Q: The target is a DUF167 domain-containing protein from Ferroplasma sp., possibly a single domain of it, and the binder is a nanobody. What is being targeted, and which sequences are the starting point?
Target: MANYINVHVHRGKSGISPGKEWYDVYTMEPFENNRANRDIINQLSKYFNIDYRSIEIARGPTSRKKVIKIND
Starting nanobody: QVQLVESGGGLVQAGGSLRLSCAASGRTSRIFAMGWFRQAPGKEREFVAAIILNRGDTYYADSVKGRFTISRDNAKNTVYLQMNSLKPEDTAVYYCAAGGPGANPMSPESMGYWGQGTQVTVSS

Folding the sequences together gives this model.
């Protein structure tokens, strides 16, 4: 069963904060696509307690506003 | 796959207390978050309180902070909403909800499982 979530990415100490319409995800990693994106996926994996392979960026890989697909 | 059964609603005078229960059954190992939403007549369903089951993080609507407490009994797959200092504006049908990974505990649209609702009526 797949689920889609909206994520807004911010610079700052690693953390996830759920809001009404999106998750705010904070990362200290550079906003180059691979580094911040890997950190965001790792944080979501730990937060939801699921395998990181179940998580992919469906839209906005270079955007601070991303759509994340969770295949669980 | 997951069934939610609420109990504990009723009629109470302002200033009183009620404790709502929501028992989960079925495929409960995939539940990430559980919580309570409420709907008064003519109004949209609104968030009340939620808990992230594995993390213990809790969230409350501003209107209930300090009065309501959400808690969980892992052995019983049950969450509770202790409602103290009840006001007439707390009158609503209270729904238990649960969501799997990816659910936003404060968003009713992201919750995949819902109970039937239990009426809470607070009289002045």
């Amino acid at each position: 069963m797949a689920n889609y979530i909206n994520v807004h990415v911010h610079r700052g100490k690693s953390g996830i904060s759920p809001g009404k319409e999106w998750y705010d995800v904070y990362t200290m990693e550079p906003f180059e696509n691979n580094r911040a994106n890997r950190d965001i996926i790792n944080q979501l994996s730990k937060y939801f307690n699921i395998d990181y392979r179940s998580i992919e960026i469906a839209r906005g890989p270079t955007s601070r506003k991303k759509v994340i697909k969770i295949n669980d | 796959q997951v069934q939610l059964v609420e109990s504990g609603g009723g009629l109470v005078q302002a200033g009183g207390s009620l404790r709502l229960s929501c028992a989960a059954s079925g495929r409960t190992s995939r539940i990430f978050a559980m919580g309570w939403f409420r709907q008064a007549p003519g109004k949209e369903r609104e968030f009340v309180a939620a808990i992230i089951l594995n993390r213990g993080d809790t969230y409350y609507a501003d209107s209930v902070k300090g009065r309501f407490t959400i808690s969980r009994d892992n052995a019983k797959n049950t969450v509770y909403l202790q409602m103290n200092s009840l006001k007439p504006e707390d009158t609503a049908v209270y729904y238990c909800a649960a969501g799997g990974p990816g659910a936003n505990p404060m968003s009713p649209e992201s919750m995949g499982y819902w109970g039937q609702g239990t009426q809470v009526t607070v009289s002045s």

A: DUF stands for "domain of unknown function", so the target is known by its family rather than by a job. Residues are numbered sequentially along each chain, not by an antibody scheme. Every structure and every binding outcome discussed here is computed by a model, and none is a laboratory measurement.

Q: Where on the target does the starting nanobody sit, and what holds it there?

A: The modelled site combines strand residues Asn3, Pro18 and Tyr23, helix residues Tyr47 and Phe48, and loop residues Gly19, Ile50 and Asp72. It is largely nonpolar, with exposed backbone. From the binder, CDR1 brings Phe32 against target Tyr47 and Phe48, and Arg30 into a salt bridge with target Asp72. CDR2 sets Arg55 on target Tyr47 and Tyr59 on target Pro18. CDR3 does the most: the backbones of Pro101 and Ala103 hydrogen-bond to target Asn3 and Tyr23, while Asn104, Pro105 and Met106 cover the stretch from Pro18 to Tyr23.

Q: Take the double mutant Arg55→Phe + Asn104→Trp, one mutation in CDR2 and one in CDR3. How does it compare with the start?

A: It is far inferior by the score, so the start remains the best design so far. Arg55 lies on target Tyr47; the Asn104 side chain hydrogen-bonds to the backbone of target Gly19, and its own backbone bonds to target Tyr23. The model finds no reliable placement for the mutant, so its new contacts can't be read. Trp cannot replace Asn's small polar group like for like, but the two mutations come together and neither can be singled out.

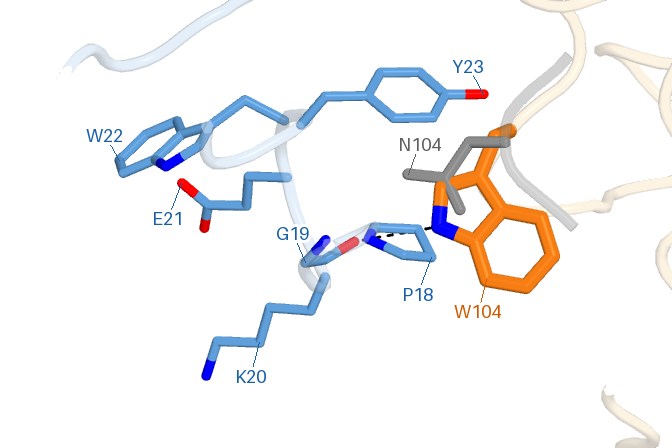
Binder Asn104→Trp (old side chain gray, new one orange) near target residues Pro18, Gly19, Lys20, Glu21, Trp22 and Tyr23 (blue). Here and below, any dashes link polar atoms that lie close in one sampled model; the text goes by what most predictions agree on, which may be fewer bonds.

Q: What about Asn54→Ser + Pro101→Tyr?

A: This mutant is inferior by the score and is set aside. Asn54, in CDR2, only comes near target Asn49. Pro101, in CDR3, has more to lose: a backbone hydrogen bond to target Asn3 and contact with target Phe48 and Ile50. The predicted pose is again uncertain. The much bulkier Tyr may not fit where Pro sat, though the pair doesn't show which mutation matters.

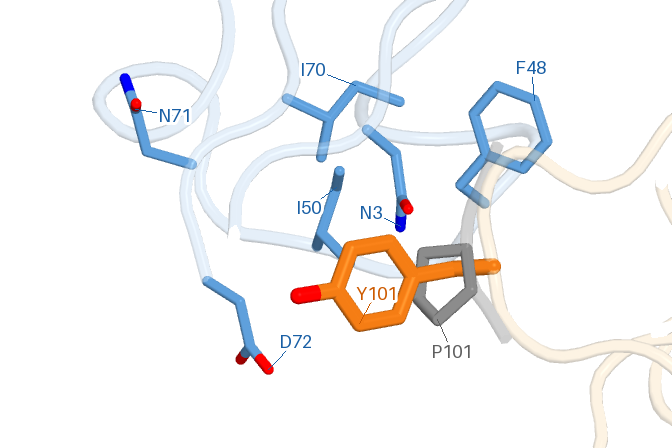
Binder Pro101→Tyr near target residues Asn3, Phe48, Ile50, Ile70, Asn71 and Asp72.

Q: And Pro108→Ala, further along CDR3?

A: By the score, it is level with the best design so far, which stays unchanged. Neither Pro108 nor Ala108 makes a lasting contact with the target, which fits a mutation of little consequence.

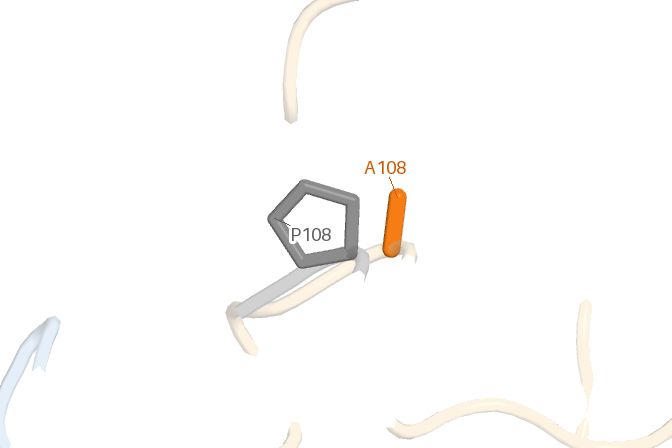
Binder Pro108→Ala, with no target residue close enough to be drawn.

Q: In CDR1, how does Phe32→Ser fare?

A: Far inferior by the score; Phe32 is kept. Its ring rests on target Tyr47 and Phe48, and with Ser there the model no longer settles on a pose. The likely reason is that Ser is too small and polar to replace an aromatic ring against two aromatic residues.

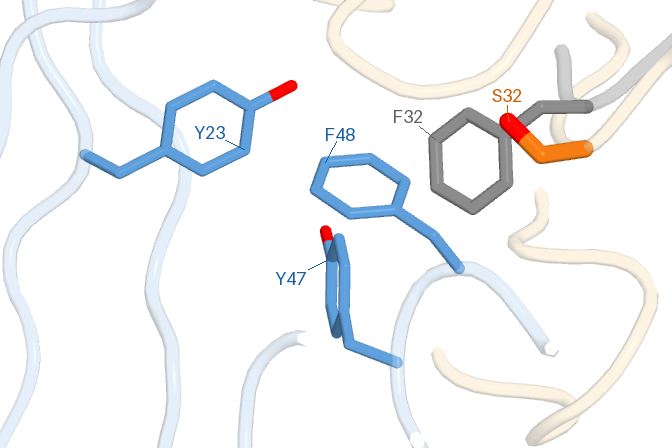
Binder Phe32→Ser near target residues Tyr23, Tyr47 and Phe48.

Q: Next, Tyr59→Ile + Gly102→Asp, which joins CDR2 to CDR3.

A: The double mutant is far inferior by the score and goes no further. Tyr59 covers target Pro18. Gly102 lies close to target Ile5, Tyr23, Phe48 and Ile70 without firm contact. No trustworthy pose emerges for the pair. At 102, any side chain needs more room than Gly does, which may be part of the trouble, but the share due to each mutation stays unknown.

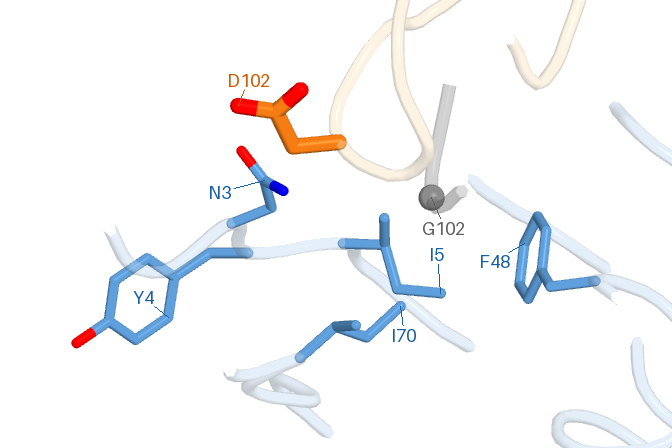
Binder Gly102→Asp near target residues Asn3, Tyr4, Ile5, Phe48 and Ile70.

Q: What does Ser107→Pro do in CDR3?

A: It makes the design inferior by the score, so Ser107 stays. Ser107 has only a glancing approach to target Lys20, so little direct contact is at stake, yet the predicted pose becomes unreliable. Pro stiffens the backbone, and that may disturb the loop around it.

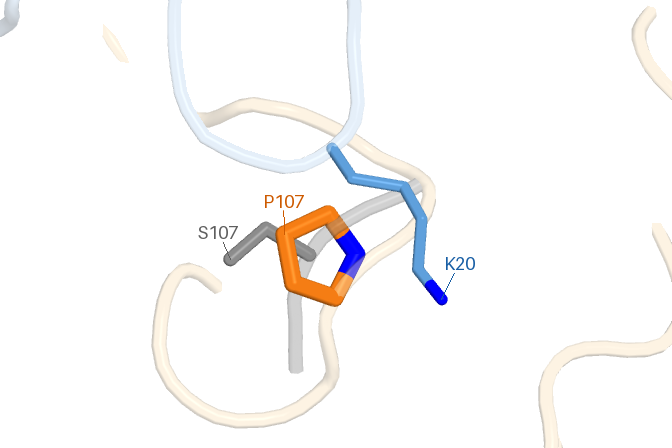
Binder Ser107→Pro near target residue Lys20.

Q: Tyr59→Trp changes one aromatic residue for another. What is the result?

A: The two designs are on a par by the score, and Tyr59 is retained. Trp59 still covers target Pro18, although binder Pro105 and Met106 lose their own contact with that residue. A plausible reading is that either aromatic ring serves at 59, with the gains and losses roughly cancelling.

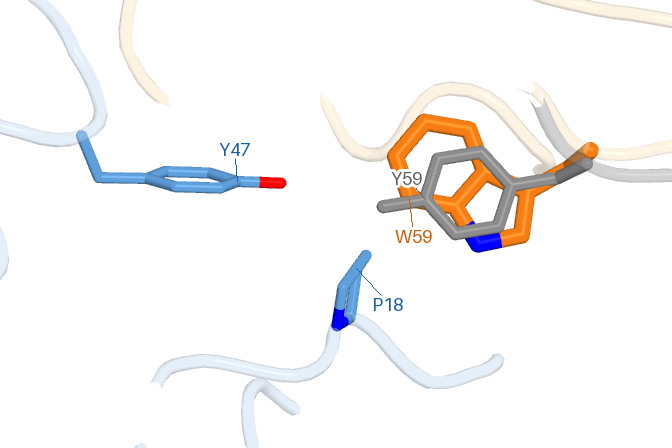
Binder Tyr59→Trp near target residues Pro18 and Tyr47.

Q: How about Ala103→Pro, in the middle of CDR3?

A: By the score this mutant is inferior, and Ala103 remains. Ala103 contributes through its backbone, which hydrogen-bonds to target Tyr23. With Pro the model cannot place the complex with confidence. Pro restricts the backbone, so it may be a poor choice where the backbone itself makes the contact.

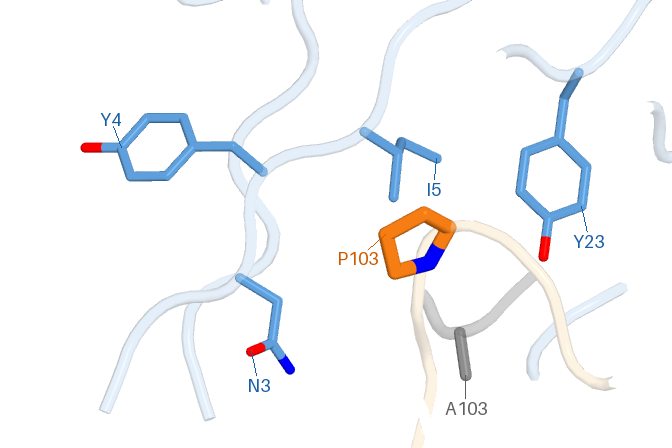
Binder Ala103→Pro near target residues Asn3, Tyr4, Ile5 and Tyr23.

Q: Now Pro101→Arg + Pro105→Asp, which puts two charges into CDR3.

A: The outcome is far inferior by the score, and both prolines stay. Pro101 bonds through its backbone to target Asn3 and touches target Phe48 and Ile50; Pro105 lies on target Pro18. The mutant has no dependable pose. Charged side chains are probably a poor exchange for nonpolar ones beside these nonpolar residues, but the two effects can't be separated.

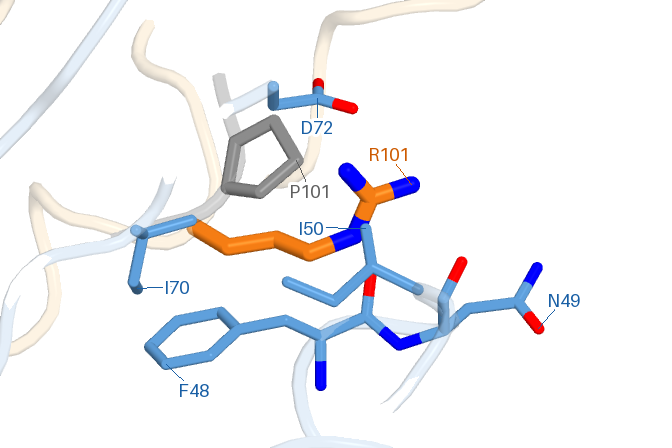
Binder Pro101→Arg, laid onto the earlier design's pose, near target residues Phe48, Asn49, Ile50, Ile70 and Asp72.

Q: What happens with Met106→Phe?

A: This one is superior by the score and becomes the best design so far, so Phe106 is carried forward. Met106 touches target Pro18 and Gly19; Phe106 keeps both and adds target Lys20. The broader aromatic side chain probably covers this stretch more fully.

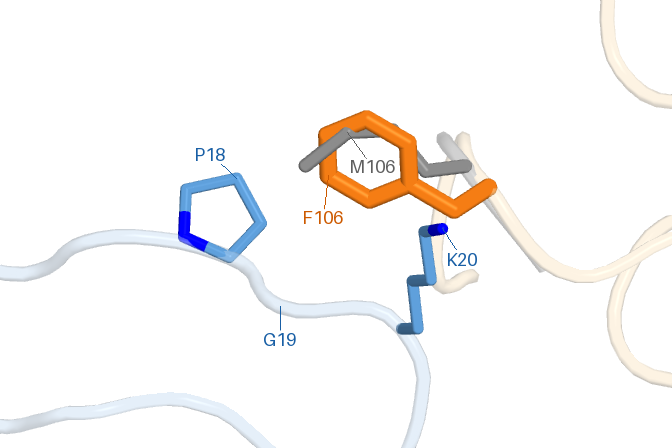
Binder Met106→Phe near target residues Pro18, Gly19 and Lys20.

Q: With Phe106 in place, what does Asn104→Leu do on its own?

A: It is far inferior by the score, so Asn104 stays. In this design the Asn104 side chain hydrogen-bonds to the backbone of target Gly19 and Lys20. Leu has no polar group to do that, and the model offers no firm pose. Whether the lost bonding accounts for the whole drop, the contacts can't say.

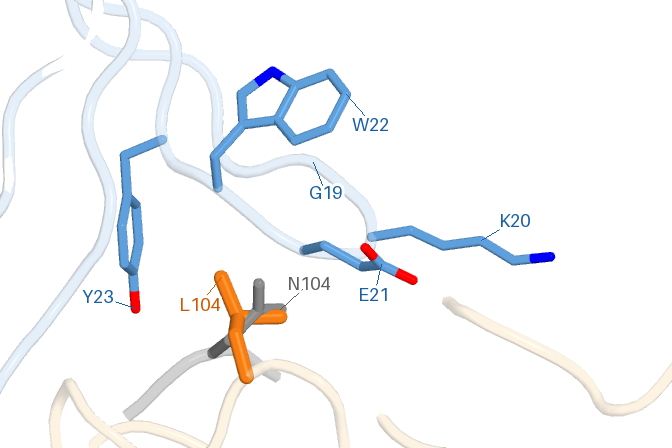
Binder Asn104→Leu near target residues Gly19, Lys20, Glu21, Trp22 and Tyr23.

Q: Ala33→Val is a small change in CDR1. Where does it land?

A: It is superior by the score, and Val33 joins Phe106 in the best design so far. Neither Ala33 nor Val33 holds a steady contact with the target, so the contacts don't explain the gain. An indirect effect within the nanobody is possible, but nothing here shows one.

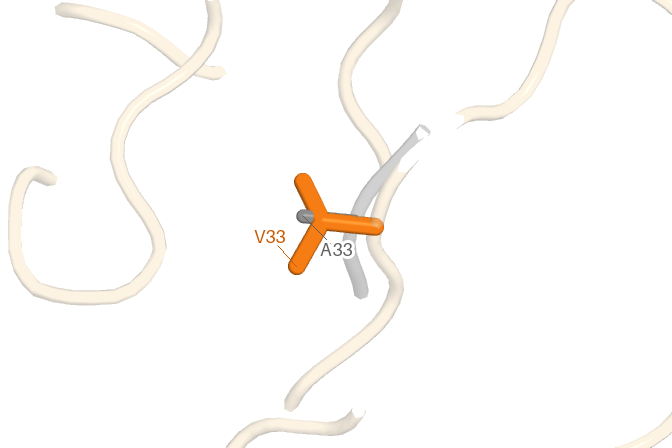
Binder Ala33→Val, with no target residue close enough to be drawn.

Q: Pro101→Leu tests position 101 alone. How does it do?

A: Far inferior by the score, so Pro101 is kept. Here the pose can be read: Leu101 still touches target Phe48 but loses the backbone hydrogen bond to target Asn3 and the contacts with target Ile50 and Asp72. Leu is nonpolar too, so greasiness alone seems not to be enough at this position.

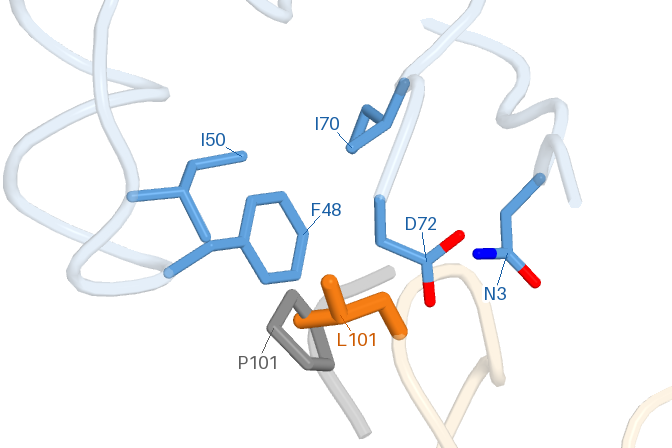
Binder Pro101→Leu near target residues Asn3, Phe48, Ile50, Ile70 and Asp72.

Q: And Gly102→Ile, also by itself?

A: The mutant is inferior by the score; Gly102 stays. Ile102 does gain contact with target Phe48 and Ile70. Next to it, however, binder Pro101 loses its backbone bond to target Asn3 and its contacts with target Phe48 and Ile50. The larger side chain probably takes room that Pro101 needs.

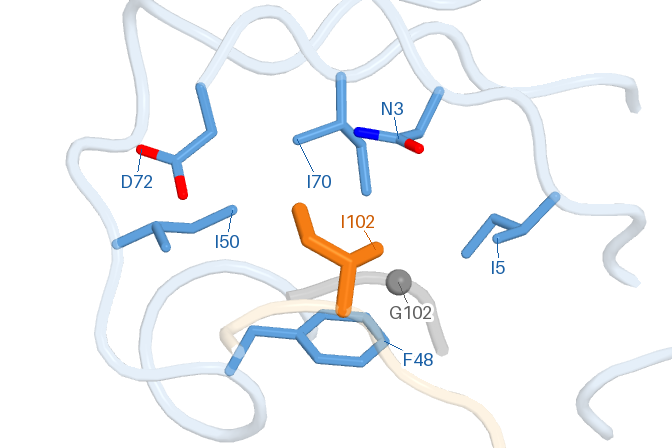
Binder Gly102→Ile near target residues Asn3, Ile5, Phe48, Ile50, Ile70 and Asp72.

Q: What of Met111→Tyr, near the end of CDR3?

A: There is no real difference by the score, and Met111 is left in place. Neither side chain has a lasting contact with the target, which agrees with the flat result.

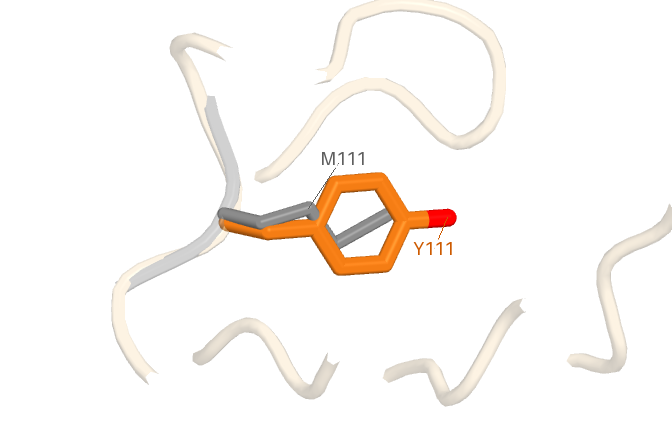
Binder Met111→Tyr, with no target residue close enough to be drawn.

Q: Phe106→Leu keeps position 106 nonpolar but removes the ring. What follows?

A: The design becomes inferior by the score, so Phe106 remains. Leu106 holds on to target Gly19 but gives up target Pro18. Binder Tyr59 gains a hydrogen bond to target Tyr47, evidently without making up the difference. Leu's smaller, non-aromatic side chain likely covers too little.

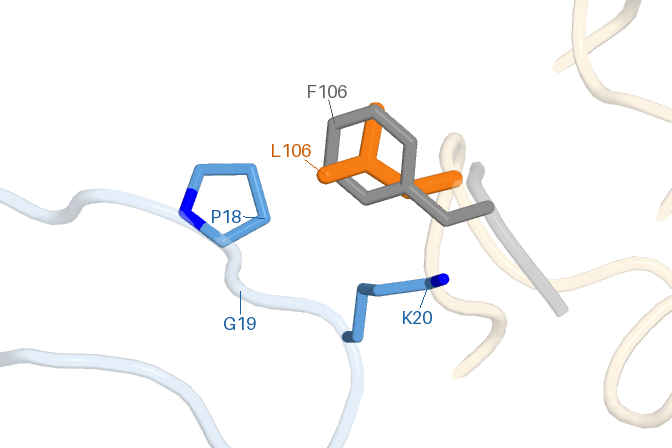
Binder Phe106→Leu near target residues Pro18, Gly19 and Lys20.

Q: Then Phe32→Thr + Phe106→Gln, replacing two aromatic residues at once?

A: It is far inferior by the score, and both Phe residues stay. Phe32 covers target Tyr47 and Phe48, while Phe106 covers target Pro18 and Gly19. The model loses a clear pose for the mutant. Two polar side chains probably make poor stand-ins for two rings, though the pair doesn't divide the blame.

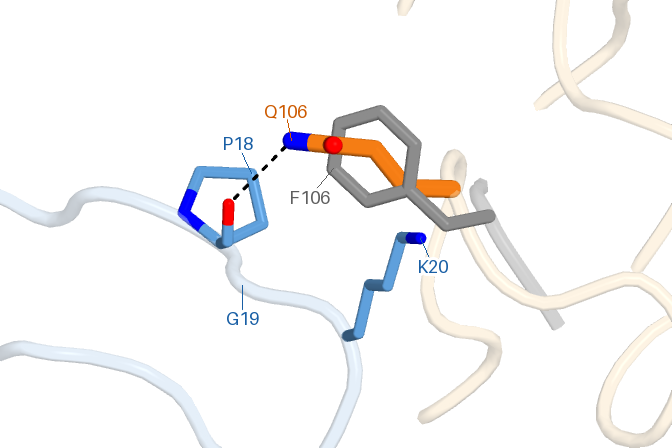
Binder Phe106→Gln near target residues Pro18, Gly19 and Lys20.

Q: Finally, Asn104→Leu + Met111→Tyr, made on the design carrying Phe106 and Val33?

A: The double mutant is far superior by the score and becomes the best design so far, with both mutations carried forward. Leu104 gives up the side-chain hydrogen bond to the backbone of target Gly19 and instead lies against target Glu21, Trp22 and Tyr23. That nonpolar contact may well help. Yet Leu104 alone did badly before Val33 was present, and Tyr111, which has no steady target contact, changed nothing alone. The contacts don't show why the combination works, or whether Val33 matters to it.

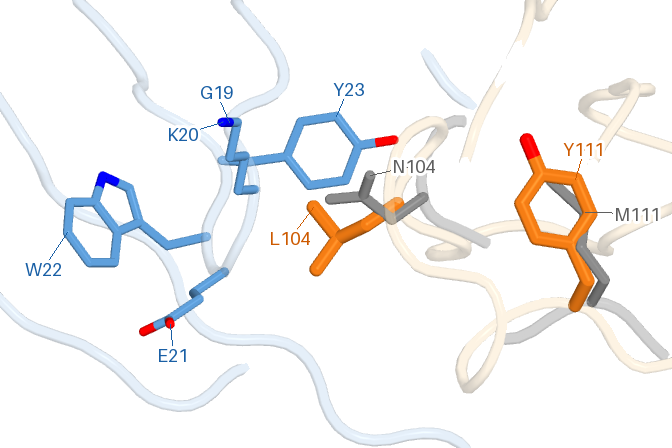
Binder Asn104→Leu + Met111→Tyr near target residues Gly19, Lys20, Glu21, Trp22 and Tyr23.

Q: Which design is best overall, and how does it differ from the start?

A: The last mutant is the overall best, and far superior to the start by the score. It carries Ala33→Val, Asn104→Leu, Met106→Phe and Met111→Tyr.
Final nanobody: QVQLVESGGGLVQAGGSLRLSCAASGRTSRIFVMGWFRQAPGKEREFVAAIILNRGDTYYADSVKGRFTISRDNAKNTVYLQMNSLKPEDTAVYYCAAGGPGALPFSPESYGYWGQGTQVTVSS

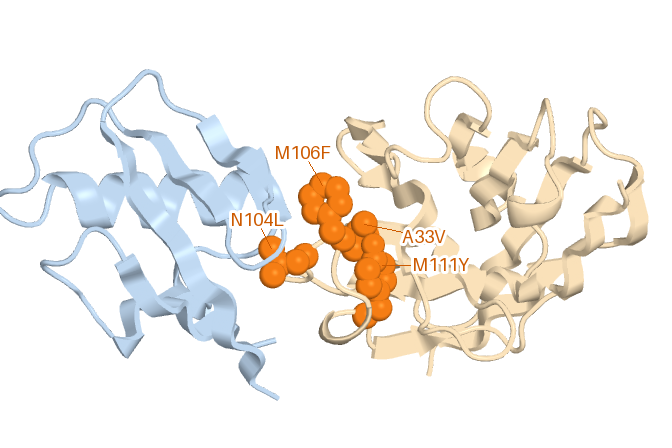
The whole final complex, with the target in pale blue, the binder in pale orange, and the side chains that differ from the start as orange spheres.

Q: So what does this target want from a binder?

A: The predictions favor aromatic side chains at three binder positions. Phe32 suits target Tyr47 and Phe48, and Ser there does badly. Phe106 suits target Pro18 to Lys20, ahead of both Met and Leu. At 59, facing target Pro18, Tyr and Trp do equally well.

In the middle of CDR3 they favor leaving the backbone contacts alone. Pro101 is best kept: Leu fails there by itself, and Tyr and Arg fail in pairs. Gly102 is best left small, since Ile displaces its neighbour's contacts, and Ala103 is best not changed to Pro. Pro at 107 is also disfavored.

Position 104 depends on its surroundings. Leu can cover target Glu21, Trp22 and Tyr23, but it is favored only in the design that also has Val33 and Tyr111, so it is best tested in that setting. Arg55 and Pro105 touch the target in the final model, but they were changed only alongside other residues, so their own worth is unsettled. Positions 108 and 111 tolerate the single changes tried, while Val33 helps for reasons the contacts leave open.